The target is a phage tail assembly chaperone from Apilactobacillus.

Target sequence: MTEEENQNVTVNDFLAQNVKQPETKEVKFDRFNSPFKIKAINTKELNQLQKDCSTTKRDRRTGQVMKNTDQEMLNNKMVQKALLVPDLTNEELQNSYGTIGDPMGTLNSMLLAGEYADLVQEIQEVSGFESADEMVDDVKK

Starting minibinder: SEREEIEAPFRLRLQGYKLQLAAEYSGRLAAARAMGDTPEGRRAYAEVKHAVHLEFLPEYERAFAEYQEALRELERRQ

Co-folded model of the target and the binder:
Amino acid sequence: MTEEENQNVTVNDFLAQNVKQPETKEVKFDRFNSPFKIKAINTKELNQLQKDCSTTKRDRRTGQVMKNTDQEMLNNKMVQKALLVPDLTNEELQNSYGTIGDPMGTLNSMLLAGEYADLVQEIQEVSGFESADEMVDDVKK
Amino acid sequence: SEREEIEAPFRLRLQGYKLQLAAEYSGRLAAARAMGDTPEGRRAYAEVKHAVHLEFLPEYERAFAEYQEALRELERRQ
């Protein structure tokens, strides 16, 4: 077996069908008898969410083109993409909160604000969006 | 707890900015670094860094300062 054959095998190790799927994670909140379940968001999904939540604007003073992002919408769309359990499209669940046809309204009625913030944080962590503070520090240098 | 519920809006706002950073800039910074210590790589990195300073940092730092003020107010109430 040669090193050239080992180099070719390395490419195969990255094919989509040969890569382990990202793990799901359970998130337990004391008010609920069952844990929530989330999945990681990959880079492609995140980029699409950013596009959906952004507009471009021209700075009227300098003429520079700037991107304006709706951070609240971005959080909400990320959660909608990542949440596996509970199924927010379940009609019985929605009806119990009076939010038929509104999956995110159902979740927002279900969770306390601190619980929602914790859920957002858990999704970011499982997705590997760590160290935003470190990236900000690096950019400022 | 009641403290956690008061903090939540500030946490959510900051989490949104962290997500924006990851979505918009971190991949571009990584791509610039992958070009190595070359004139092209340094220019690419400088362009992304400029965009972060222009588009992101003023709003992020304001949101962070508001969160810190909220924490100080909570401490005074204790």
């Amino acid at each position: 077996m040669t090193e050239e054959e080992n180099q070719n095998v390395t490419v195969n190790d990255f094919l989509a069908q040969n890569v382990k799927q990202p793990e799901t994670k359970e998130v337990k909140f004391d008010r609920f008898n069952s844990p929530f379940k989330i999945k990681a968001i990959n880079t492609k999904e995140l980029n699409q969410l950013q596009k959906d939540c952004s507009t471009t604007k021209r700075d009227r003073r300098t003429g520079q083109v700037m991107k304006n992002t709706d951070q609240e919408m971005l959080n909400n769309k990320m959660v909608q993409k990542a949440l596996l359990v509970p199924d927010l499209t379940n009609e019985e669940l929605q009806n119990s909160y009076g939010t038929i046809g509104d999956p995110m309204g159902t979740l927002n009625s279900m969770l306390l604000a601190g619980e929602y913030a914790d859920l957002v944080q858990e999704i970011q962590e499982v997705s590997g969006f760590e160290s935003a503070d470190e990236m900000v520090d690096d950019v400022k240098k | 707890s009641e403290r956690e519920e008061i903090e939540a809006p500030f946490r959510l706002r900051l989490q949104g900015y962290k997500l924006q950073l990851a979505a918009e800039y971190s991949g571009r910074l990584a791509a610039a670094r992958a070009m190595g210590d070359t004139p092209e790589g340094r220019r690419a990195y400088a362009e992304v860094k400029h965009a972060v300073h222009l588009e992101f940092l003023p709003e992020y730092e304001r949101a962070f300062a508001e969160y810190q003020e909220a924490l100080r107010e909570l401490e005074r109430r204790q």

Every structure and binding outcome here is a computed prediction, with no experimental measurement behind it.

## Trial 1: L19Y

Problem: Does L19Y undermine the starting design, our first baseline?

Solution: Yes, predicted binding is worse. Binder Leu19, on helix 1, sits against the target's hydrophobic Leu46, Leu74, Met78 and Phe129. Tyrosine keeps these neighbours and reaches target Val120 and Gln124, but its bulky, polar-tipped ring may suit this greasy patch poorly.

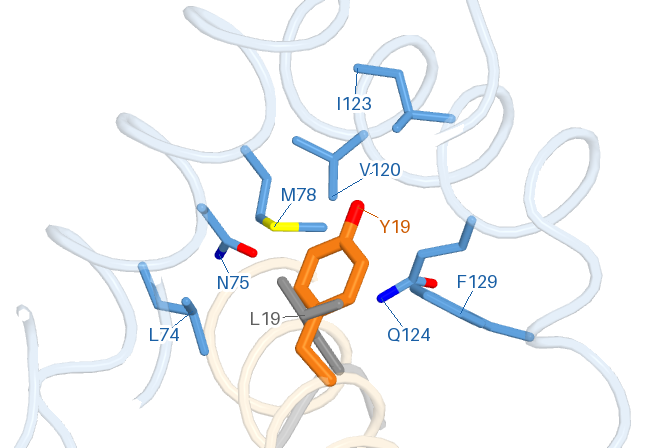
L19Y, with the old side chain gray, the new one orange, and target residues including Leu74, Met78 and Phe129 blue. Dashes in these pictures mark polar contacts in a single prediction; the text goes by what most predictions agree on, which may be fewer bonds.

## Trial 2: K18Y and Q20S

Problem: Are K18Y and Q20S a help, a hindrance, or neither?

Solution: Neither, by prediction. Binder position 18 trades target Ala132 for Glu130 and Met135, while position 20 swaps a hydrogen bond to target Gln71 for one from its backbone to Gln50. The pose shifts, and gains and losses may cancel.

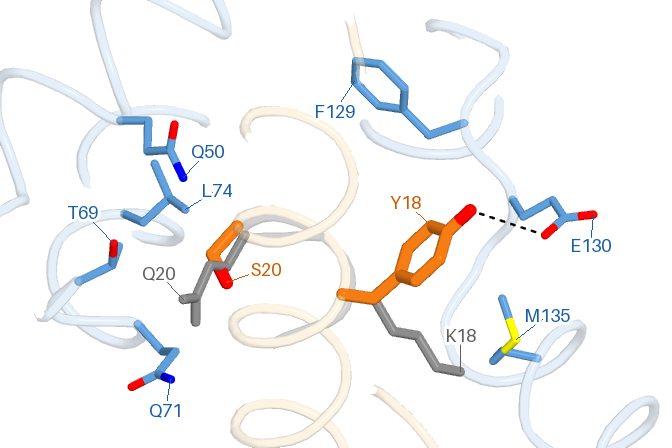
K18Y and Q20S near target Gln50, Thr69, Glu130 and Met135.

## Trial 3: Q20R

Problem: Would swapping the baseline for the Q20R variant improve things?

Solution: No, it is a lateral change in predicted binding. Arginine lies against target Thr69 and Gln71 without glutamine's hydrogen bond to the latter, again suggesting that this bond is dispensable.

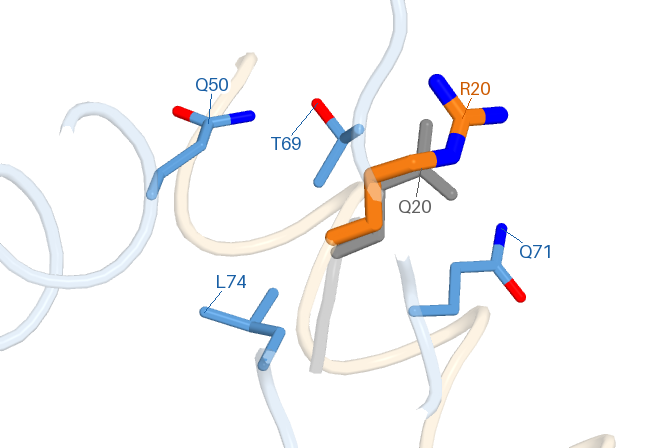
Q20R beside target Thr69 and Gln71.

## Trial 4: L12Y

Problem: Were the binder to carry L12Y, how would it fare?

Solution: Likely far worse than the baseline. Binder Leu12 nestles against target Tyr116, Ala117 and Val120, with its backbone hydrogen-bonded to Asn75. Tyrosine may be too large here, though the variant yields no reliable structure to inspect.

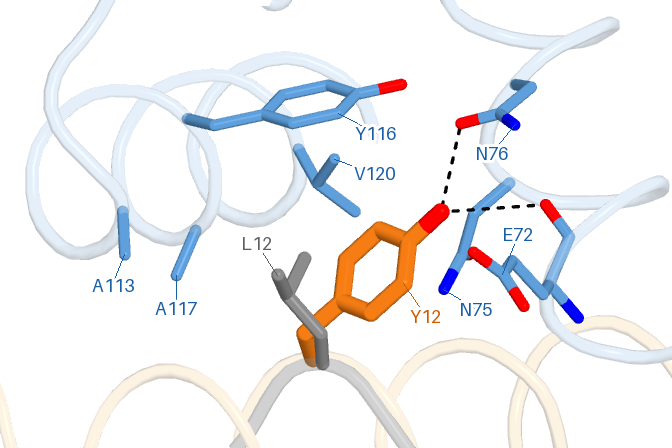
L12Y among target Asn75, Tyr116, Ala117 and Val120.

## Trial 5: E4D and H53Y

Problem: Is E4D with H53Y predicted to be an improvement?

Solution: Yes, and the pair becomes the baseline. Binder Glu4 only grazes target Gly114, and the shorter aspartate has no lasting contact. On helix 2, binder Tyr53 rests on target Val139, as histidine does. The pose shifts, bringing binder Val52 onto target Met135 and costing binder Glu5 its hydrogen bonds to the target backbone. Neither substitution can take the credit alone.

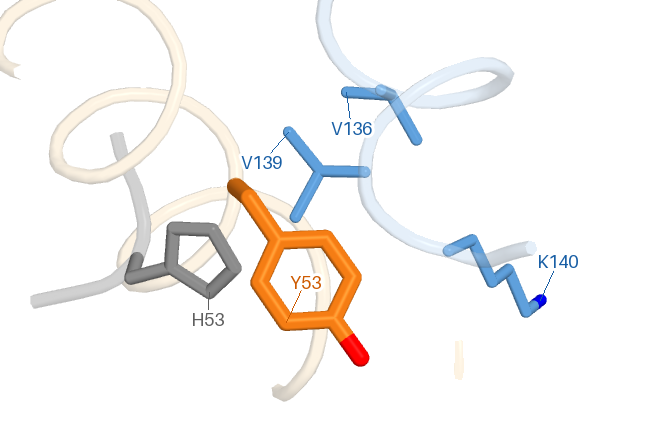
H53Y near target Val136, Val139 and Lys140, with the old binder laid onto the new pose.

## Trial 6: Q15L and K18Q

Problem: Do Q15L and K18Q undermine what the baseline does well?

Solution: No, they are predicted to build on it, and both are kept. Binder Leu15 gives up glutamine's hydrogen bond to target Ala117 but lies across Val120 and Gln121, retaining its backbone bond to Gln124. Binder Gln18 loses the salt bridge that lysine makes to target Asp133 in the baseline. Better hydrophobic packing may outweigh these polar losses, though the two effects cannot be separated.

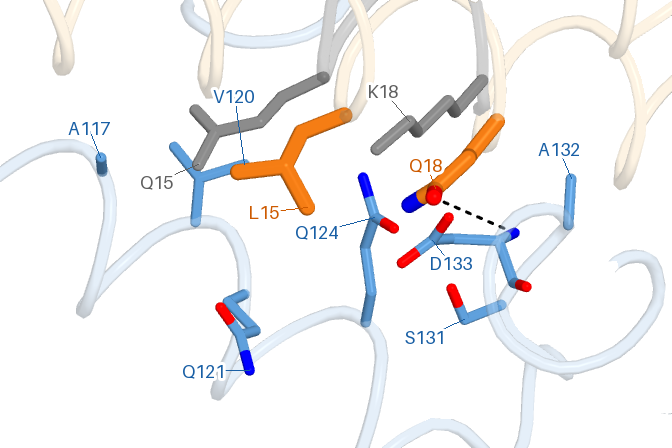
Q15L and K18Q with target Val120, Gln121, Gln124 and Asp133.

## Trial 7: V52F

Problem: What is the verdict on V52F: help, hindrance, or neither?

Solution: A predicted help, so it joins the baseline. Binder position 52 moves from target Ala132 and Met135 to Glu130 and Ser131, where the broad ring plausibly covers the loop better. Binder Gln18 also gains hydrogen bonds to target Gln124 and the Ala132 backbone, and binder Glu24 gains one to target Gln50.

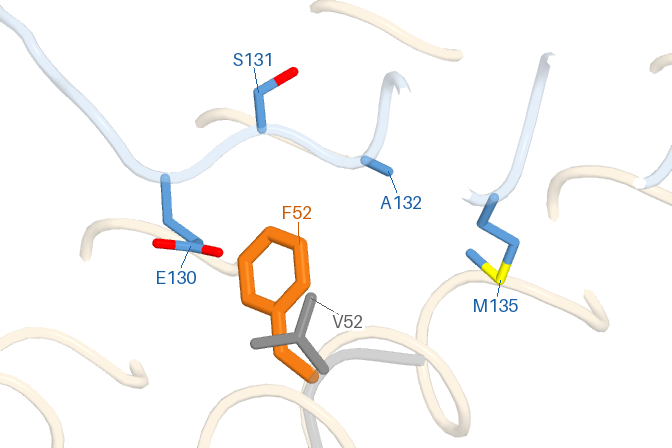
V52F beside target Glu130, Ser131, Ala132 and Met135.

## Trial 8: Y17S and E24Y

Problem: Would adopting Y17S and E24Y improve the binder?

Solution: No, the prediction is a large setback. Binder Tyr17 leans on target Gln71, which serine hardly reaches. Binder Tyr24 loses glutamate's hydrogen bond to target Gln50 and only brushes the surface. Either loss could be responsible.

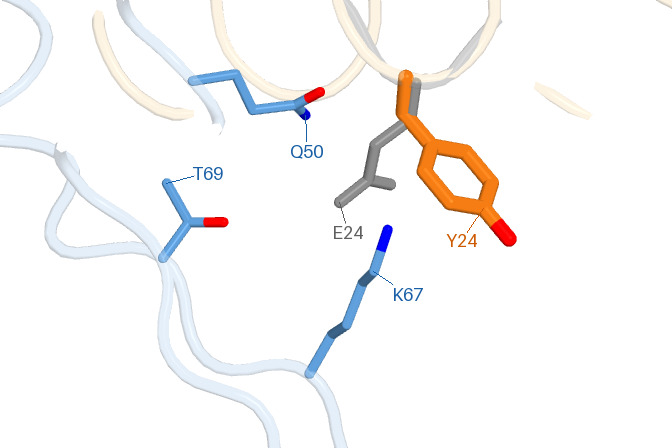
E24Y near target Gln50, Lys67 and Thr69.

## Trial 9: A23G

Problem: How would the binder fare with A23G?

Solution: Likely on par with the baseline, which stays. Binder Ala23 tucks against target Leu46 and Gln50, while glycine just skims them. The methyl group seems to contribute little.

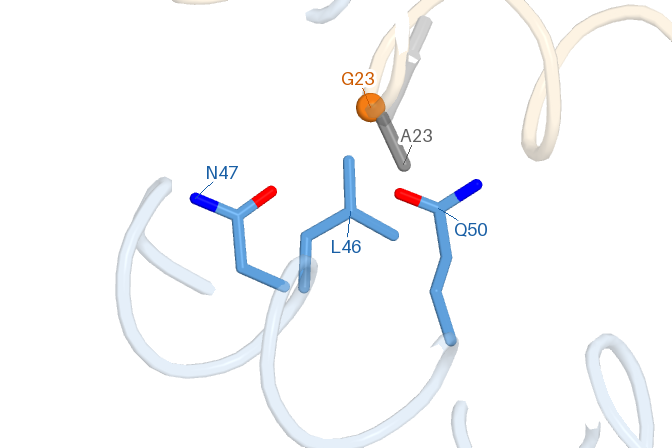
A23G facing target Leu46, Asn47 and Gln50.

## Trial 10: R11F and Q18I

Problem: Are R11F and Q18I predicted to improve on the baseline?

Solution: No, they are a long step backward. Binder Arg11 forms a salt bridge with target Asp118 and a hydrogen bond with Gln121, while binder Gln18 bonds to target Gln124 and Ala132. Both replacements still touch the target, but their nonpolar side chains cannot make these bonds, which probably explains the joint cost.

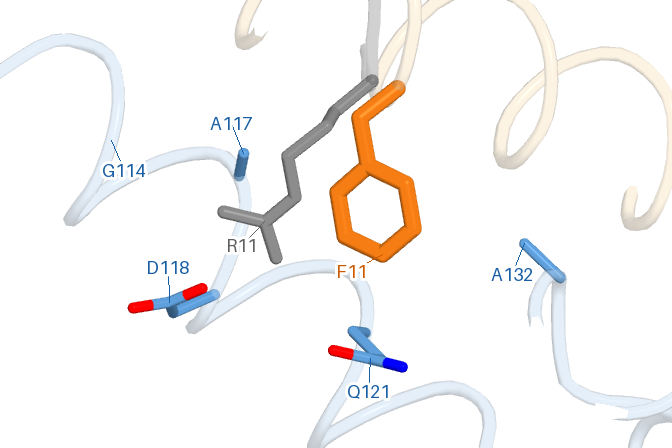
R11F near target Ala117, Asp118, Gln121 and Ala132.

## Trial 11: G16F

Problem: Does G16F undermine the baseline?

Solution: Yes, predicted binding falls sharply. Binder Gly16 lightly touches target Gln71, Leu74 and Asn75. Phenylalanine reaches target Asn75, Val79, Tyr116 and Val120, but the pose shifts and binder Leu12 loses its backbone hydrogen bond. The ring may wedge helix 1 out of place.

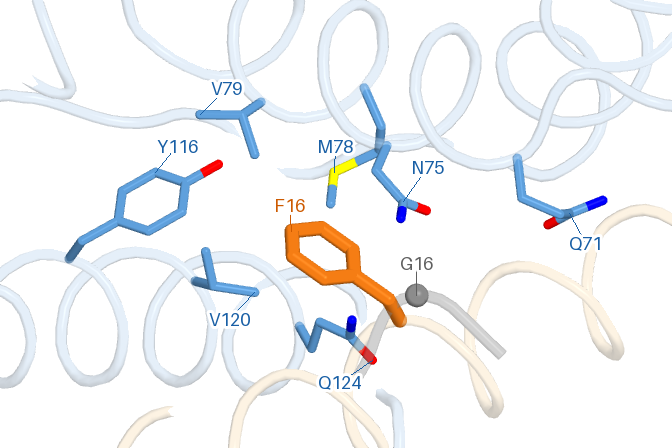
G16F among target Asn75, Val79, Tyr116 and Val120.

## Trial 12: L12I

Problem: Does L12I help, hinder, or do neither?

Solution: It is predicted to hinder greatly. Isoleucine keeps target Asn75, Tyr116 and Ala117 but loses Val120, and the pose moves. It is leucine's size but branches nearer the backbone, so shape appears to matter here.

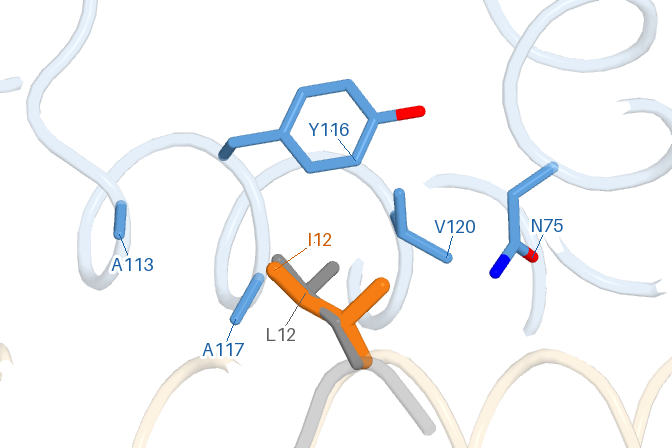
L12I beside target Tyr116, Ala117 and Val120.

## Trial 13: L12F and L57A

Problem: Would switching to L12F with L57A be an upgrade?

Solution: No, a major setback is predicted. Binder Phe12 retains only target Tyr116, losing Ala117, Val120 and the bond to Asn75. Binder Leu57 merely grazes target Met135, so alanine has little contact to lose. The ring is the likelier culprit, though this trial does not isolate it.

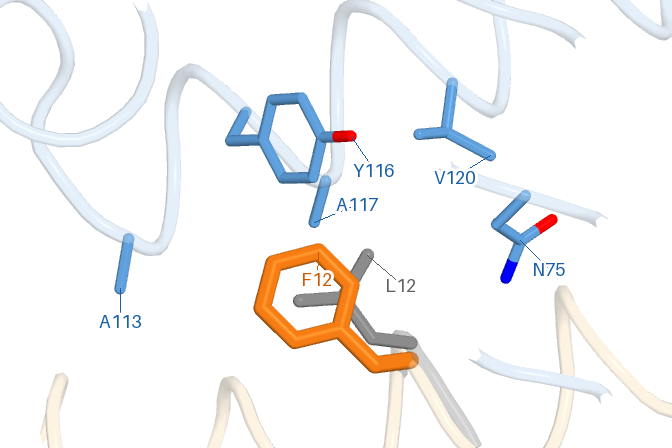
L12F with target Asn75, Tyr116, Ala117 and Val120.

## Trial 14: A23I

Problem: Were the binder to carry A23I, how would it compare?

Solution: Likely far worse. Isoleucine adds target Leu74 to alanine's contacts, but the pose shifts and binder Leu19 loses target Leu46 and Gln124. The added bulk seems to disturb the packing one helical turn away.

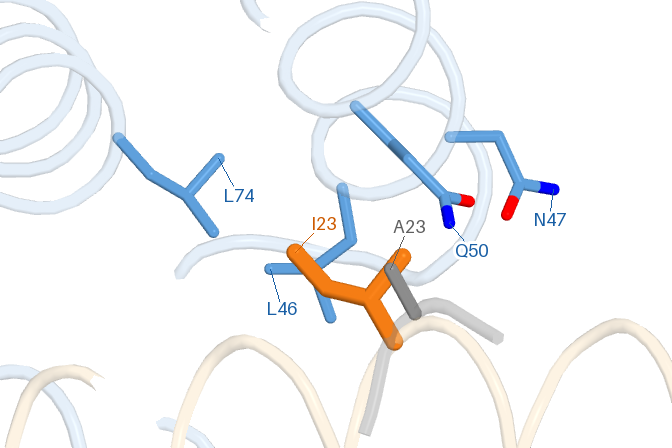
A23I facing target Leu46, Gln50 and Leu74.

## Trial 15: A23F

Problem: Is A23F predicted to beat the baseline?

Solution: No, it is a big step backward. The ring meets target Leu46, Asn47 and Gln50, but binder Glu24 and Ser26 lose their hydrogen bonds to target Gln50 and Asn47, respectively. As with isoleucine, there appears to be too little room.

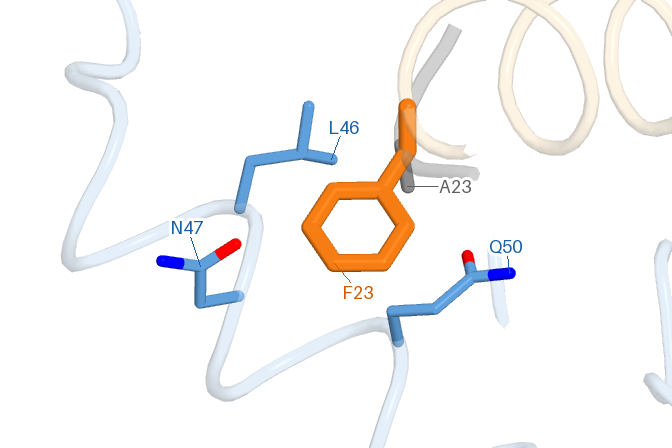
A23F beside target Leu46, Asn47 and Gln50.

## Trial 16: L19I

Problem: Does L19I undermine what already works?

Solution: Yes, predicted binding is far worse. Isoleucine touches the same target residues as leucine, so its contacts do not explain the drop. Elsewhere, binder Leu29 and Tyr45 lose their hold on target Glu130, perhaps reflecting a subtly different fit.

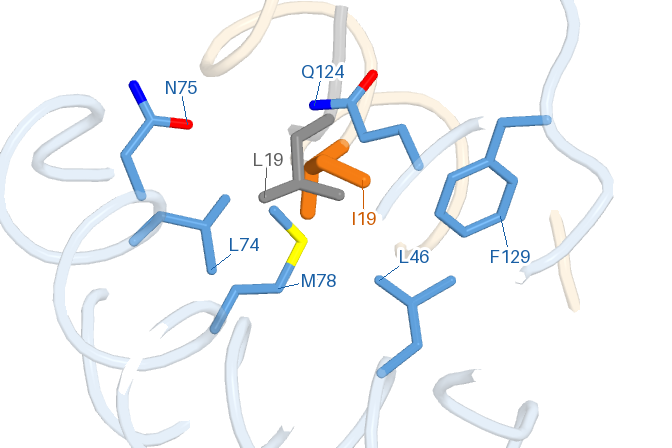
L19I among target Leu46, Leu74, Met78 and Phe129.

## Trial 17: L15M and Y17F

Problem: Are L15M and Y17F a help, a hindrance, or neither?

Solution: A predicted hindrance. Binder Met15 keeps leucine's contacts and adds target Ala117, while binder Phe17 still leans on target Gln71. These contacts offer no clear cause, though farther away binder Lys49 and Phe52 stop packing against target Glu130.

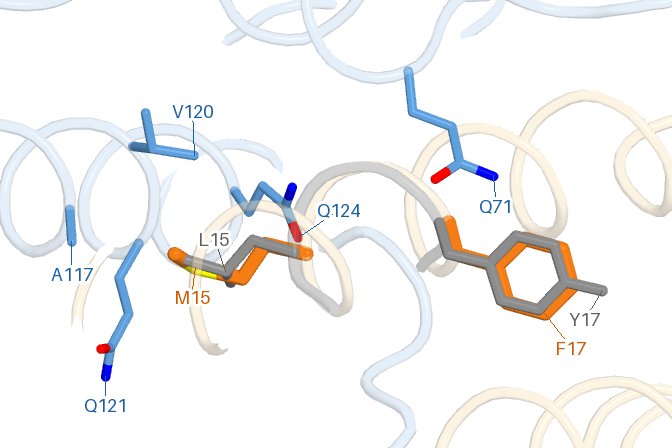
L15M and Y17F near target Gln71, Ala117, Val120 and Gln121.

## What the target wants

The best design carries E4D, Q15L, K18Q, V52F and H53Y. It is predicted to bind far better than the start, with a confidently modelled interface.

Final sequence: SERDEIEAPFRLRLLGYQLQLAAEYSGRLAAARAMGDTPEGRRAYAEVKHAFYLEFLPEYERAFAEYQEALRELERRQ

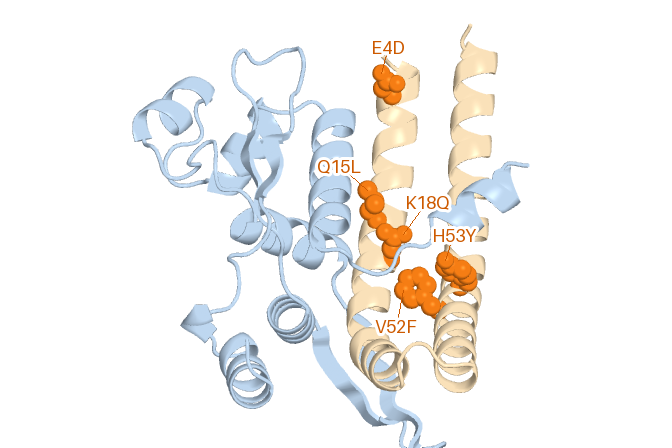
The final complex, with the target pale blue, the binder pale orange, and side chains that differ from the start as orange spheres.

The predictions favor a leucine core on binder helix 1: Leu12 against target Tyr116, Ala117 and Val120, and Leu19 against target Leu46, Leu74, Met78 and Phe129. Avoid aromatic rings and even isoleucine at both positions. Binder Leu15, which arrives together with Gln18, extends this surface. Nearby, small residues are favored: glycine at binder position 16, and alanine or glycine at 23.

Around that core, the predictions favor polar partners: binder Arg11 for target Asp118, binder Gln18 for target Gln124, and binder Glu24 for target Gln50, with binder Tyr17 resting on target Gln71. This evidence comes from paired substitutions, so it is less certain. Binder position 20 is more forgiving.

On helix 2, they favor aromatic Phe52, and possibly Tyr53, against the target's Glu130 to Ala132 loop. Added bulk pays off there, whereas in the helix 1 core it fares worse even when it reaches more of the target.